The target is Immunity protein 22 from Tistrella mobilis.

Target sequence: MTIKPRSVSVWVGDFGSEEAMTRYFEEDFTEDGDAIPSPFQATFHIDYDPYKFEADIFKGTSDIARALDDASYSEYYADDVKRSLSIIGEANTICIIFDCDPPQKKKDAYLTHILYKRI

Starting nanobody, numbered sequentially along the chain: QVQLQESGGGLVQAGGSLRLSCAASGNISSDSTMGWYRQAPGKEREFVASISRTGLTLYADSVKGRFTISRDNAKNTVYLQMNSLKPEDTAVYYCAVKESSFFVPPGEYDYWGQGTQVTVSS

The two are predicted to dock like this:
Amino acid sequence: MTIKPRSVSVWVGDFGSEEAMTRYFEEDFTEDGDAIPSPFQATFHIDYDPYKFEADIFKGTSDIARALDDASYSEYYADDVKRSLSIIGEANTICIIFDCDPPQKKKDAYLTHILYKRI
Amino acid sequence: QVQLQESGGGLVQAGGSLRLSCAASGNISSDSTMGWYRQAPGKEREFVASISRTGLTLYADSVKGRFTISRDNAKNTVYLQMNSLKPEDTAVYYCAVKESSFFVPPGEYDYWGQGTQVTVSS
Repeated sequence: MTIKPRSVSVWVGDFGSEEAMTRYFEEDFTEDGDAIPSPFQATFHIDYDPYKFEADIFKGTSDIARALDDASYSEYYADDVKRSLSIIGEANTICIIFDCDPPQKKKDAYLTHILYKRI
Repeated sequence: QVQLQESGGGLVQAGGSLRLSCAASGNISSDSTMGWYRQAPGKEREFVASISRTGLTLYADSVKGRFTISRDNAKNTVYLQMNSLKPEDTAVYYCAVKESSFFVPPGEYDYWGQGTQVTVSS
């Protein structure tokens, strides 16, 4: 739990509401308990440790940038993310996953994978 | 100061169910993430489940489909409904709260409870 991660992947994007973002990242389950992948997992074909995942929605790009200053291990990736955000423009949502292989697919209607970095 | 108190643990037969509760005293940020960890004798504490301020839930693979986390923000309480319990679920279950920023280092939650014992007999 205290070991520094070996890599970071970052997505940014835009959702119309907290509920829409939550549904996009939420796994579902059948009555028998079998997991149904979230739209996020299904789109990007990624497998990740839930403990190493975080996603949240903000008012806008400047709020994401402020949140990054306090994020875990941000000294390794925050400047890279801020540069990518300045190119992309407006975003209200960020997703960070440590120790996850980068997706082949770069974007969908909601999110763009903007960074993979060994740290 | 915030104090966390778990309840609802106990002894149960395999296949049974338990519902854990964790009530937080004091002021908790509306941005808090609440979660459950567990530790079996001789093992490291492991993640079980978490629920974010927006209601996004995450589960360890070992409990997916069997455990359900929920929260009542009015009561500052998090719950863990544990169904289809197995002897491997035997552990001390800890409640934890993370409130200070978007992404705090894994395992560095701000507040931890004292734990409640869950024992699942075969």

All structures, and every verdict on whether a replacement helps or harms binding, are computed rather than measured.

The first variant, Thr57→Lys in the binder's CDR2 loop, ranks higher than the starting design. Thr57 hydrogen-bonds to target Glu26 through both backbone and side chain, whereas lysine forms a salt bridge with it. Binder Thr54 also gains a backbone hydrogen bond to target Thr22. Pairing a positive charge with the carboxylate plausibly contributes to the gain, and Lys57 is carried forward.

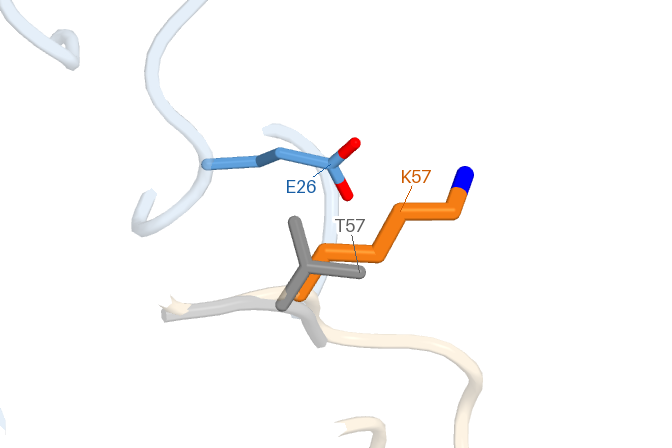
Thr57→Lys beside target Glu26, with the old side chain gray, the new one orange and the target blue. Throughout, dashed lines are the polar contacts of just the one model drawn; the description keeps to bonds found in a majority of the models.

With Gly55→Gln + Leu58→Thr, both in CDR2, predicted binding is reduced relative to the best design so far. Position 55 only grazes target Thr22 and Glu26 with either residue. Leu58 rests against target Phe53, while the smaller, more polar threonine meets Pro50 instead. Losing that hydrophobic contact may outweigh the backbone hydrogen bonds gained by binder Phe103, although the two replacements cannot be judged separately.

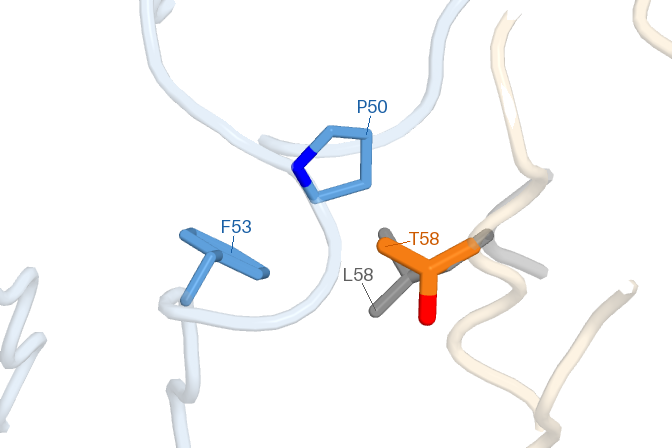
Leu58→Thr with target Pro50 and Phe53.

Phe103→Leu, in CDR3, is inferior by the score. The phenylalanine lies against target Lys52, Glu54, Ser72 and Phe98; leucine packs only against Glu54, with a backbone hydrogen bond to Ser72. Hydrophobicity alone seems insufficient here, probably because leucine cannot cover the surface that a broad, flat ring does.

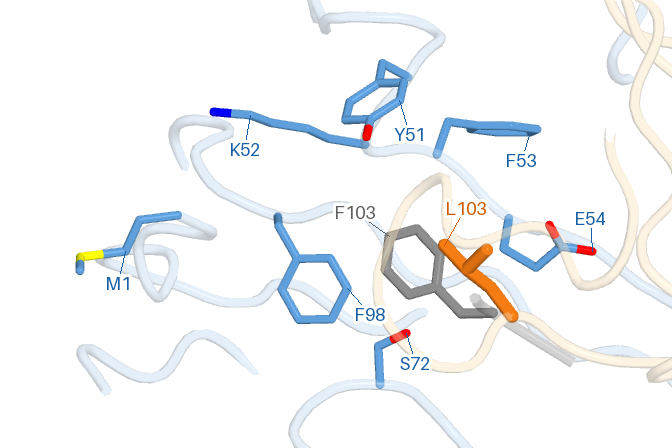
Phe103→Leu among target residues including Lys52, Glu54, Ser72 and Phe98.

The variant Leu56→Ile + Phe102→Leu ranks far lower. In the best design so far, Leu56 of CDR2 nestles among target Thr22, Phe25, Glu26 and Phe53, and Phe102 of CDR3 meets target Glu54, Asp56, Ala71, Ile94 and Ile96. The variant cannot be placed reliably on the target, so its contacts are unknown. Two hydrophobic side chains change shape at once, and either or both could be responsible.

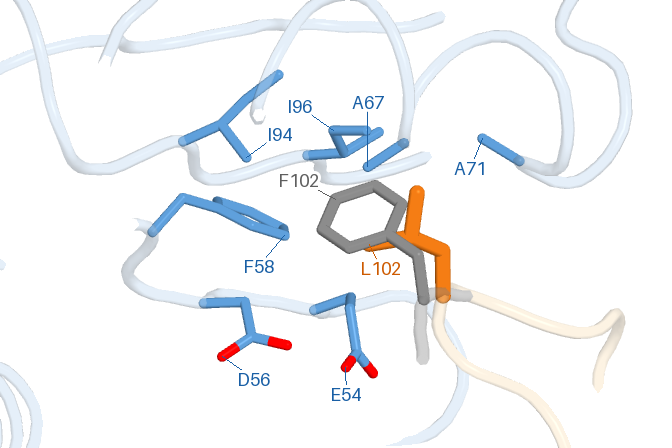
Phe102→Leu with target residues including Phe58, Ala67, Ile94 and Ile96.

Predicted binding is greatly reduced by Thr54→His + Leu56→Tyr. Thr54 of CDR2 ordinarily touches target Glu18 and hydrogen-bonds to Thr22, a residue that binder Leu56 also contacts. No dependable arrangement of the complex emerges for the variant. Two bulky rings may crowd this closely fitted stretch of the loop, but that is an inference from the original contacts.

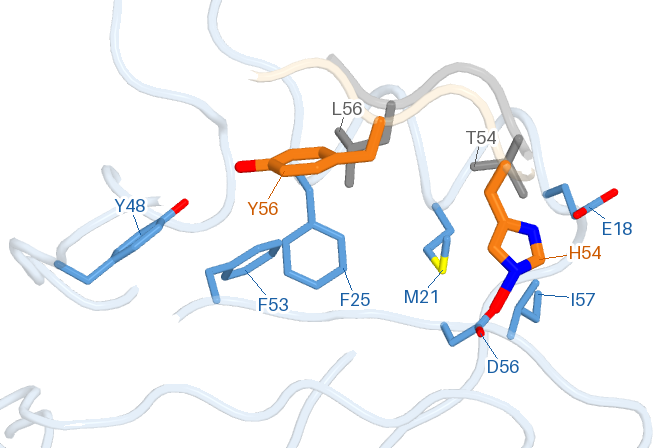
Thr54→His + Leu56→Tyr near target Glu18, Met21, Phe25 and Phe53.

Tyr59→Asp + Phe103→Val is far inferior by the score. It removes the CDR2 ring that leans on target Phe29 and the CDR3 ring that reaches target Phe98, and the binder's position becomes uncertain. Neither a short carboxylate nor a small branched side chain would be expected to reproduce this aromatic packing.

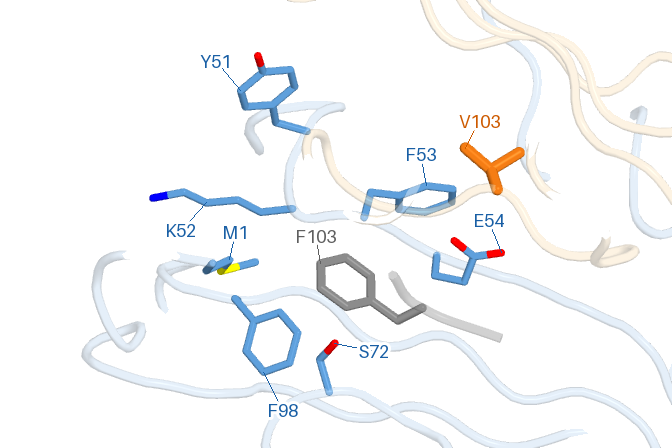
Phe103→Val, superimposed on the earlier design's pose, with target Lys52, Glu54, Ser72 and Phe98.

Combining Arg53→Lys + Leu56→Phe in CDR2 gives a variant that ranks much lower. Arg53 forms salt bridges with target Glu18 and Asp56 and hydrogen-bonds to the backbone of Ile57. Lysine retains the charge without the branched array of hydrogen-bond donors, and phenylalanine needs more room than leucine. Both explanations remain tentative, since the variant yields no trustworthy docked structure.

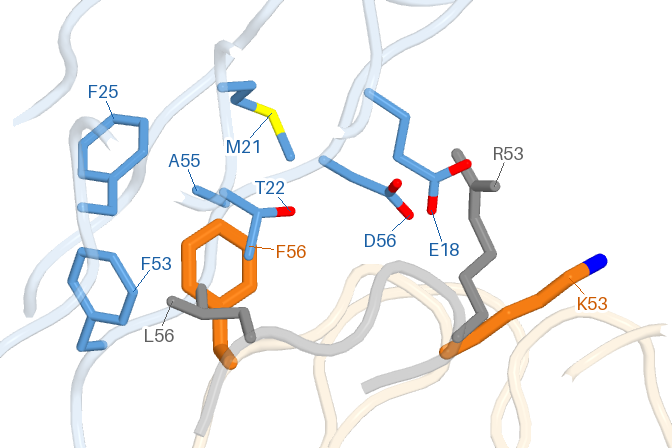
Arg53→Lys + Leu56→Phe near target Glu18, Phe25, Phe53 and Asp56.

For Leu56→Ile + Phe103→Val, predicted binding is sharply reduced. Isoleucine keeps target Thr22 and Phe25 and picks up Met21, but loses Glu26 and Phe53. Valine retains only target Glu54 from the phenylalanine's partners. Both new side chains branch close to the backbone, which may fit these sites poorly, though their shares of the loss are unresolved.

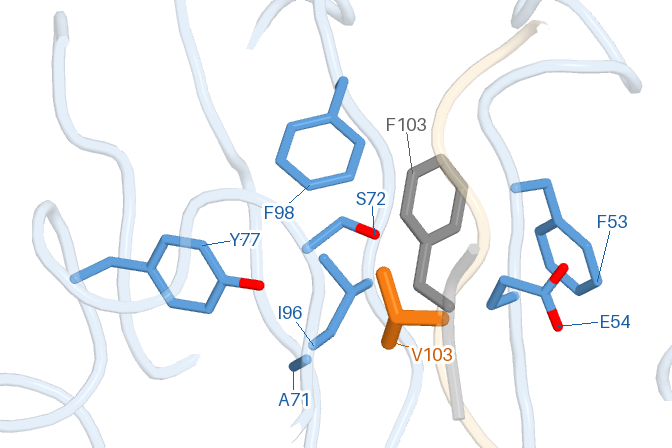
Phe103→Val with target residues including Glu54, Ser72 and Phe98.

On its own, Phe103→Asp ranks lower. Aspartate gives up the ring's packing partners and instead touches target Asp70, while binder Phe102 gains a backbone hydrogen bond to the backbone of target Ser72. A carboxylate offers little nonpolar surface and is probably unwelcome near the target's acidic residues.

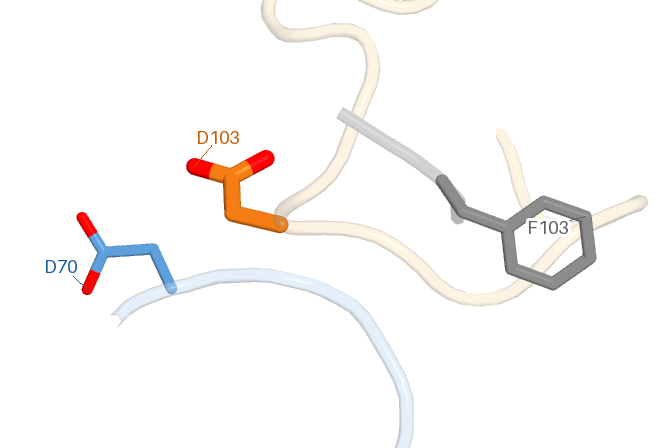
Phe103→Asp beside target Asp70, with the earlier binder superimposed on the new pose.

Arg53→Leu + Thr54→Arg proves greatly inferior by the score. The positive charge moves one step along CDR2, removing the side chains that bond to target Glu18, Asp56 and Ile57 and to Thr22. The modelled complex is too uncertain to assign new contacts, but a charge that is merely nearby appears to be no substitute.

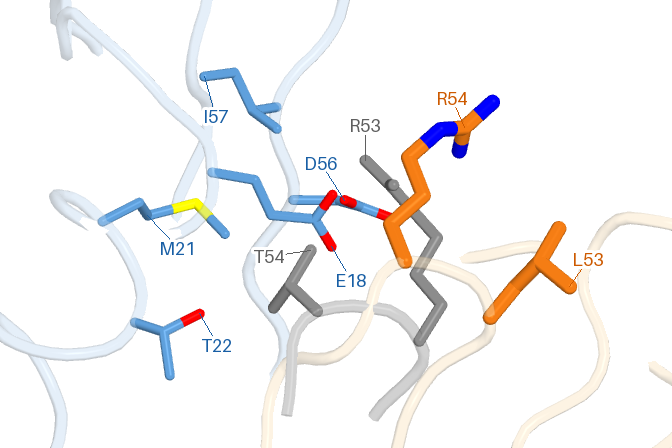
Arg53→Leu + Thr54→Arg with target Glu18, Thr22, Asp56 and Ile57.

The pair Arg53→Lys + Gly55→Pro reduces predicted binding. Lysine keeps the salt bridge to target Asp56 but not the bonds to Glu18 and Ile57. Proline, like glycine, hardly meets the target, yet its neighbors change: binder Thr54 loses its backbone bond to target Thr22, Leu56 loses its packing there, and Lys57 trades its salt bridge with target Glu26 for a backbone hydrogen bond. A thinner polar network and a constrained loop may both contribute.

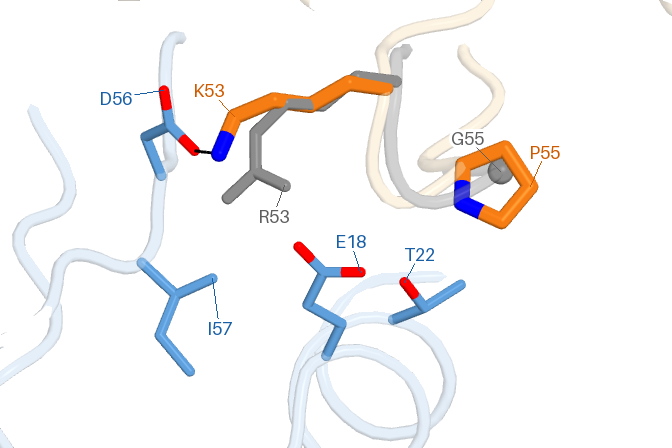
Arg53→Lys + Gly55→Pro with target Glu18, Thr22, Asp56 and Ile57.

The single replacement Arg53→Pro ranks far lower. Proline cannot supply arginine's bonds to target Glu18, Asp56 or Ile57, and the variant has no well-defined placement. This isolates position 53 as sensitive, although proline may distort the backbone as well as remove the charge. The best design so far still carries only Thr57→Lys.

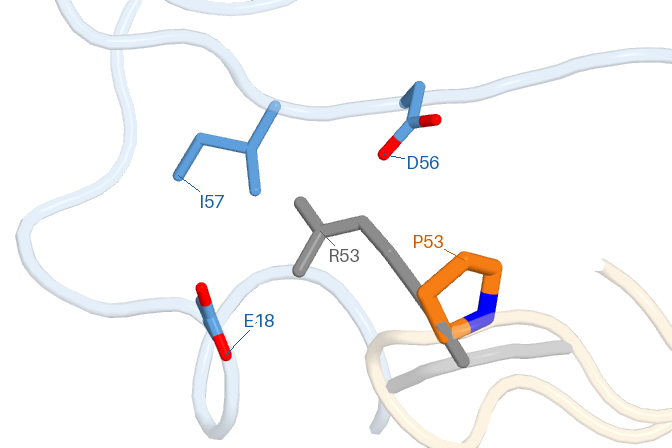
Arg53→Pro beside target Glu18, Asp56 and Ile57.

With Phe102→Tyr + Phe103→Met in CDR3, predicted binding is greatly reduced. Tyrosine contacts target Phe58 and Ala67 in place of the former partners, which include Ile94 and Ile96, and methionine keeps only target Glu54. The added hydroxyl may be hard to bury among nonpolar residues, but losing the ring at position 103 is already costly alone, so tyrosine's role is unclear.

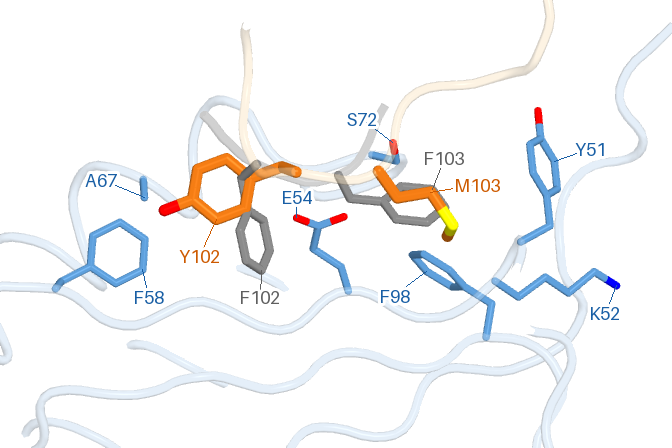
Phe102→Tyr + Phe103→Met near target Glu54, Phe58, Ala67 and Phe98.

Lys57→His + Pro105→Ala is superior by the score. Histidine exchanges the salt bridge with target Glu26 for packing and for backbone and side-chain hydrogen bonds to the same residue. In CDR3, Pro105 simply rests on target Ser72, whereas alanine makes a backbone hydrogen bond to it, plausibly through the amide hydrogen that proline lacks. Binder Phe103 gains backbone bonds to target Glu54 and Ser72 and contact with Ile96, although binder Thr54 loses its backbone bond to target Thr22 and Phe102 its contact with target Ala71. Neither replacement can take sole credit, and both are kept.

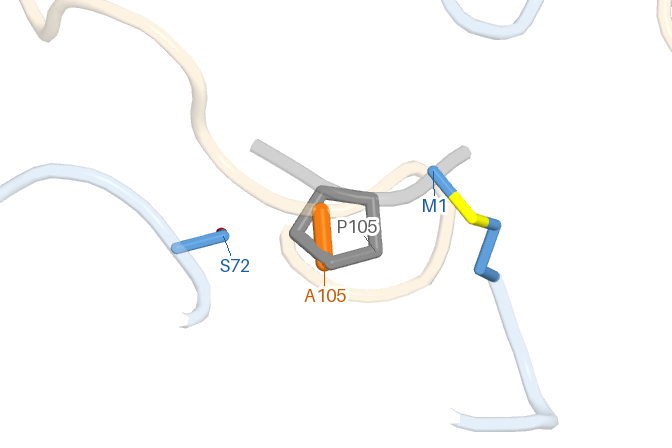
Pro105→Ala with target Met1 and Ser72.

Against this new best design so far, Ser32→Ala + Phe102→Leu improves predicted binding. Position 32, in CDR1, has no persistent target contact before or after. Leu102 retains target Phe58 and Ile94, leaves Glu54, Ala55, Asp56 and Ile96, and adds Ala67 and Leu68, a wholly nonpolar set that should suit leucine. Binder Ser101 now touches target Phe58, and Phe103 gains packing against target Ser72 and Tyr73 while giving up Ile96 and some backbone hydrogen bonds. Both replacements are carried forward, and an indirect effect of Ala32 cannot be excluded. Since leucine is acceptable here, its earlier poor showing may reflect the accompanying Ile56 or the different surrounding sequence.

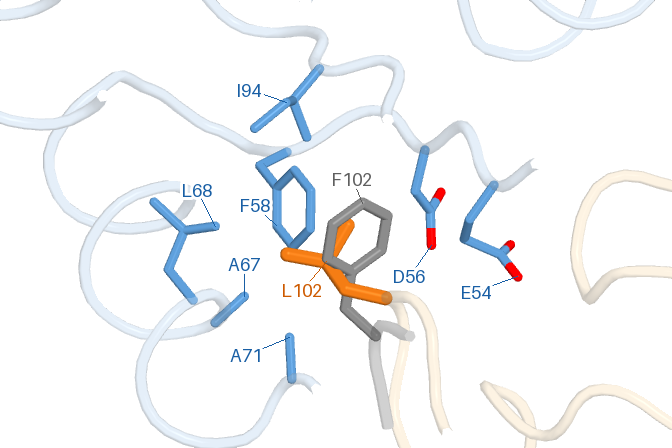
Phe102→Leu among target residues including Phe58, Ala67, Leu68 and Ile94.

The variant Thr54→Arg + His57→Thr ranks far lower. Arg54 loses threonine's hydrogen bond to target Thr22 but forms salt bridges with Glu18 and Asp56, bonds to the Ile57 backbone and touches Met21. Meanwhile, binder Arg53 loses its own bonds to Glu18 and Ile57, suggesting that the adjacent arginines compete for one site. Thr57 keeps the hydrogen bonds to target Glu26 without histidine's packing, which may add to the loss.

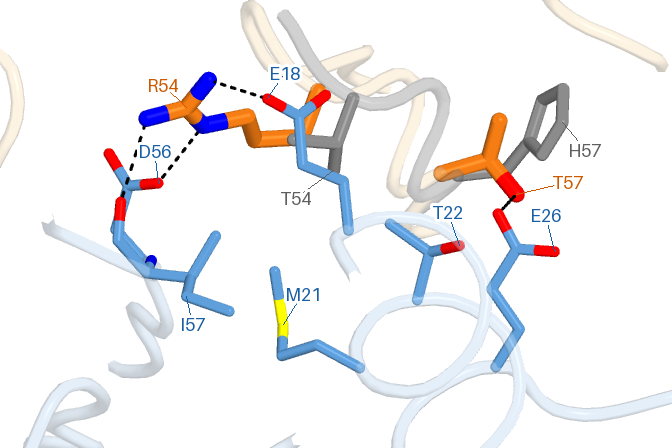
Thr54→Arg + His57→Thr with target Glu18, Thr22, Glu26, Asp56 and Ile57.

The best design overall carries Ser32→Ala + Thr57→His + Phe102→Leu + Pro105→Ala. It ranks far higher than the starting nanobody, and its interface is predicted with confidence.

Final sequence: QVQLQESGGGLVQAGGSLRLSCAASGNISSDATMGWYRQAPGKEREFVASISRTGLHLYADSVKGRFTISRDNAKNTVYLQMNSLKPEDTAVYYCAVKESSLFVAPGEYDYWGQGTQVTVSS

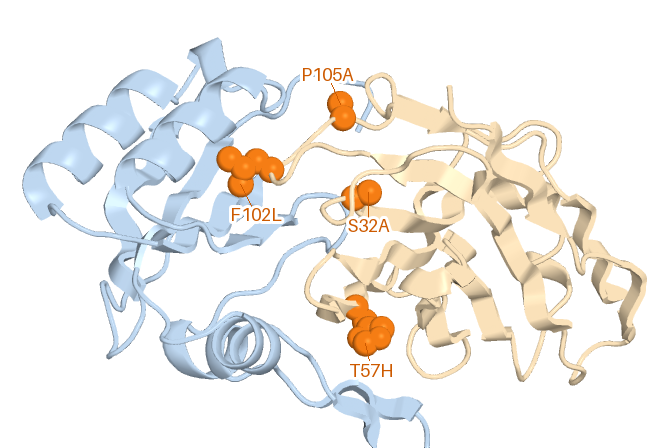
The whole final complex, with the target pale blue, the binder pale orange and the side chains that differ from the start as orange spheres.

Taken together, the predictions favor a binder that engages this target's acidic residues through CDR2 and fits its nonpolar surfaces with both CDR2 and CDR3. In CDR2, they favor arginine at 53 to span target Glu18, Asp56 and the Ile57 backbone, a small hydrogen-bonding threonine at 54, and leucines at 56 and 58 against target Phe53. Position 57 serves as a polar partner for target Glu26, with histidine in the best combination. The evidence for positions 54, 56 and 58, and for keeping Gly55, comes only from paired replacements.

In CDR3, the predictions favor phenylalanine at 103, where every variant carrying a substitute ranks lower. The best combination also has leucine at 102, facing target Phe58, Ala67, Leu68 and Ile94, and alanine at 105, whose backbone bonds to target Ser72. Other contacts persist without being tested: binder Tyr37, Phe47 and Pro106 pack against target Tyr51, and binder Lys64 and Lys98 pair with target Glu27 and Glu54, respectively. Binder Tyr59, replaced only within a pair, remains against target Phe29. The predictions disfavor proline at 53, smaller or acidic residues at 103, and combinations that enlarge position 54, reshape Leu56 or add a charge that competes with Arg53 for its partners.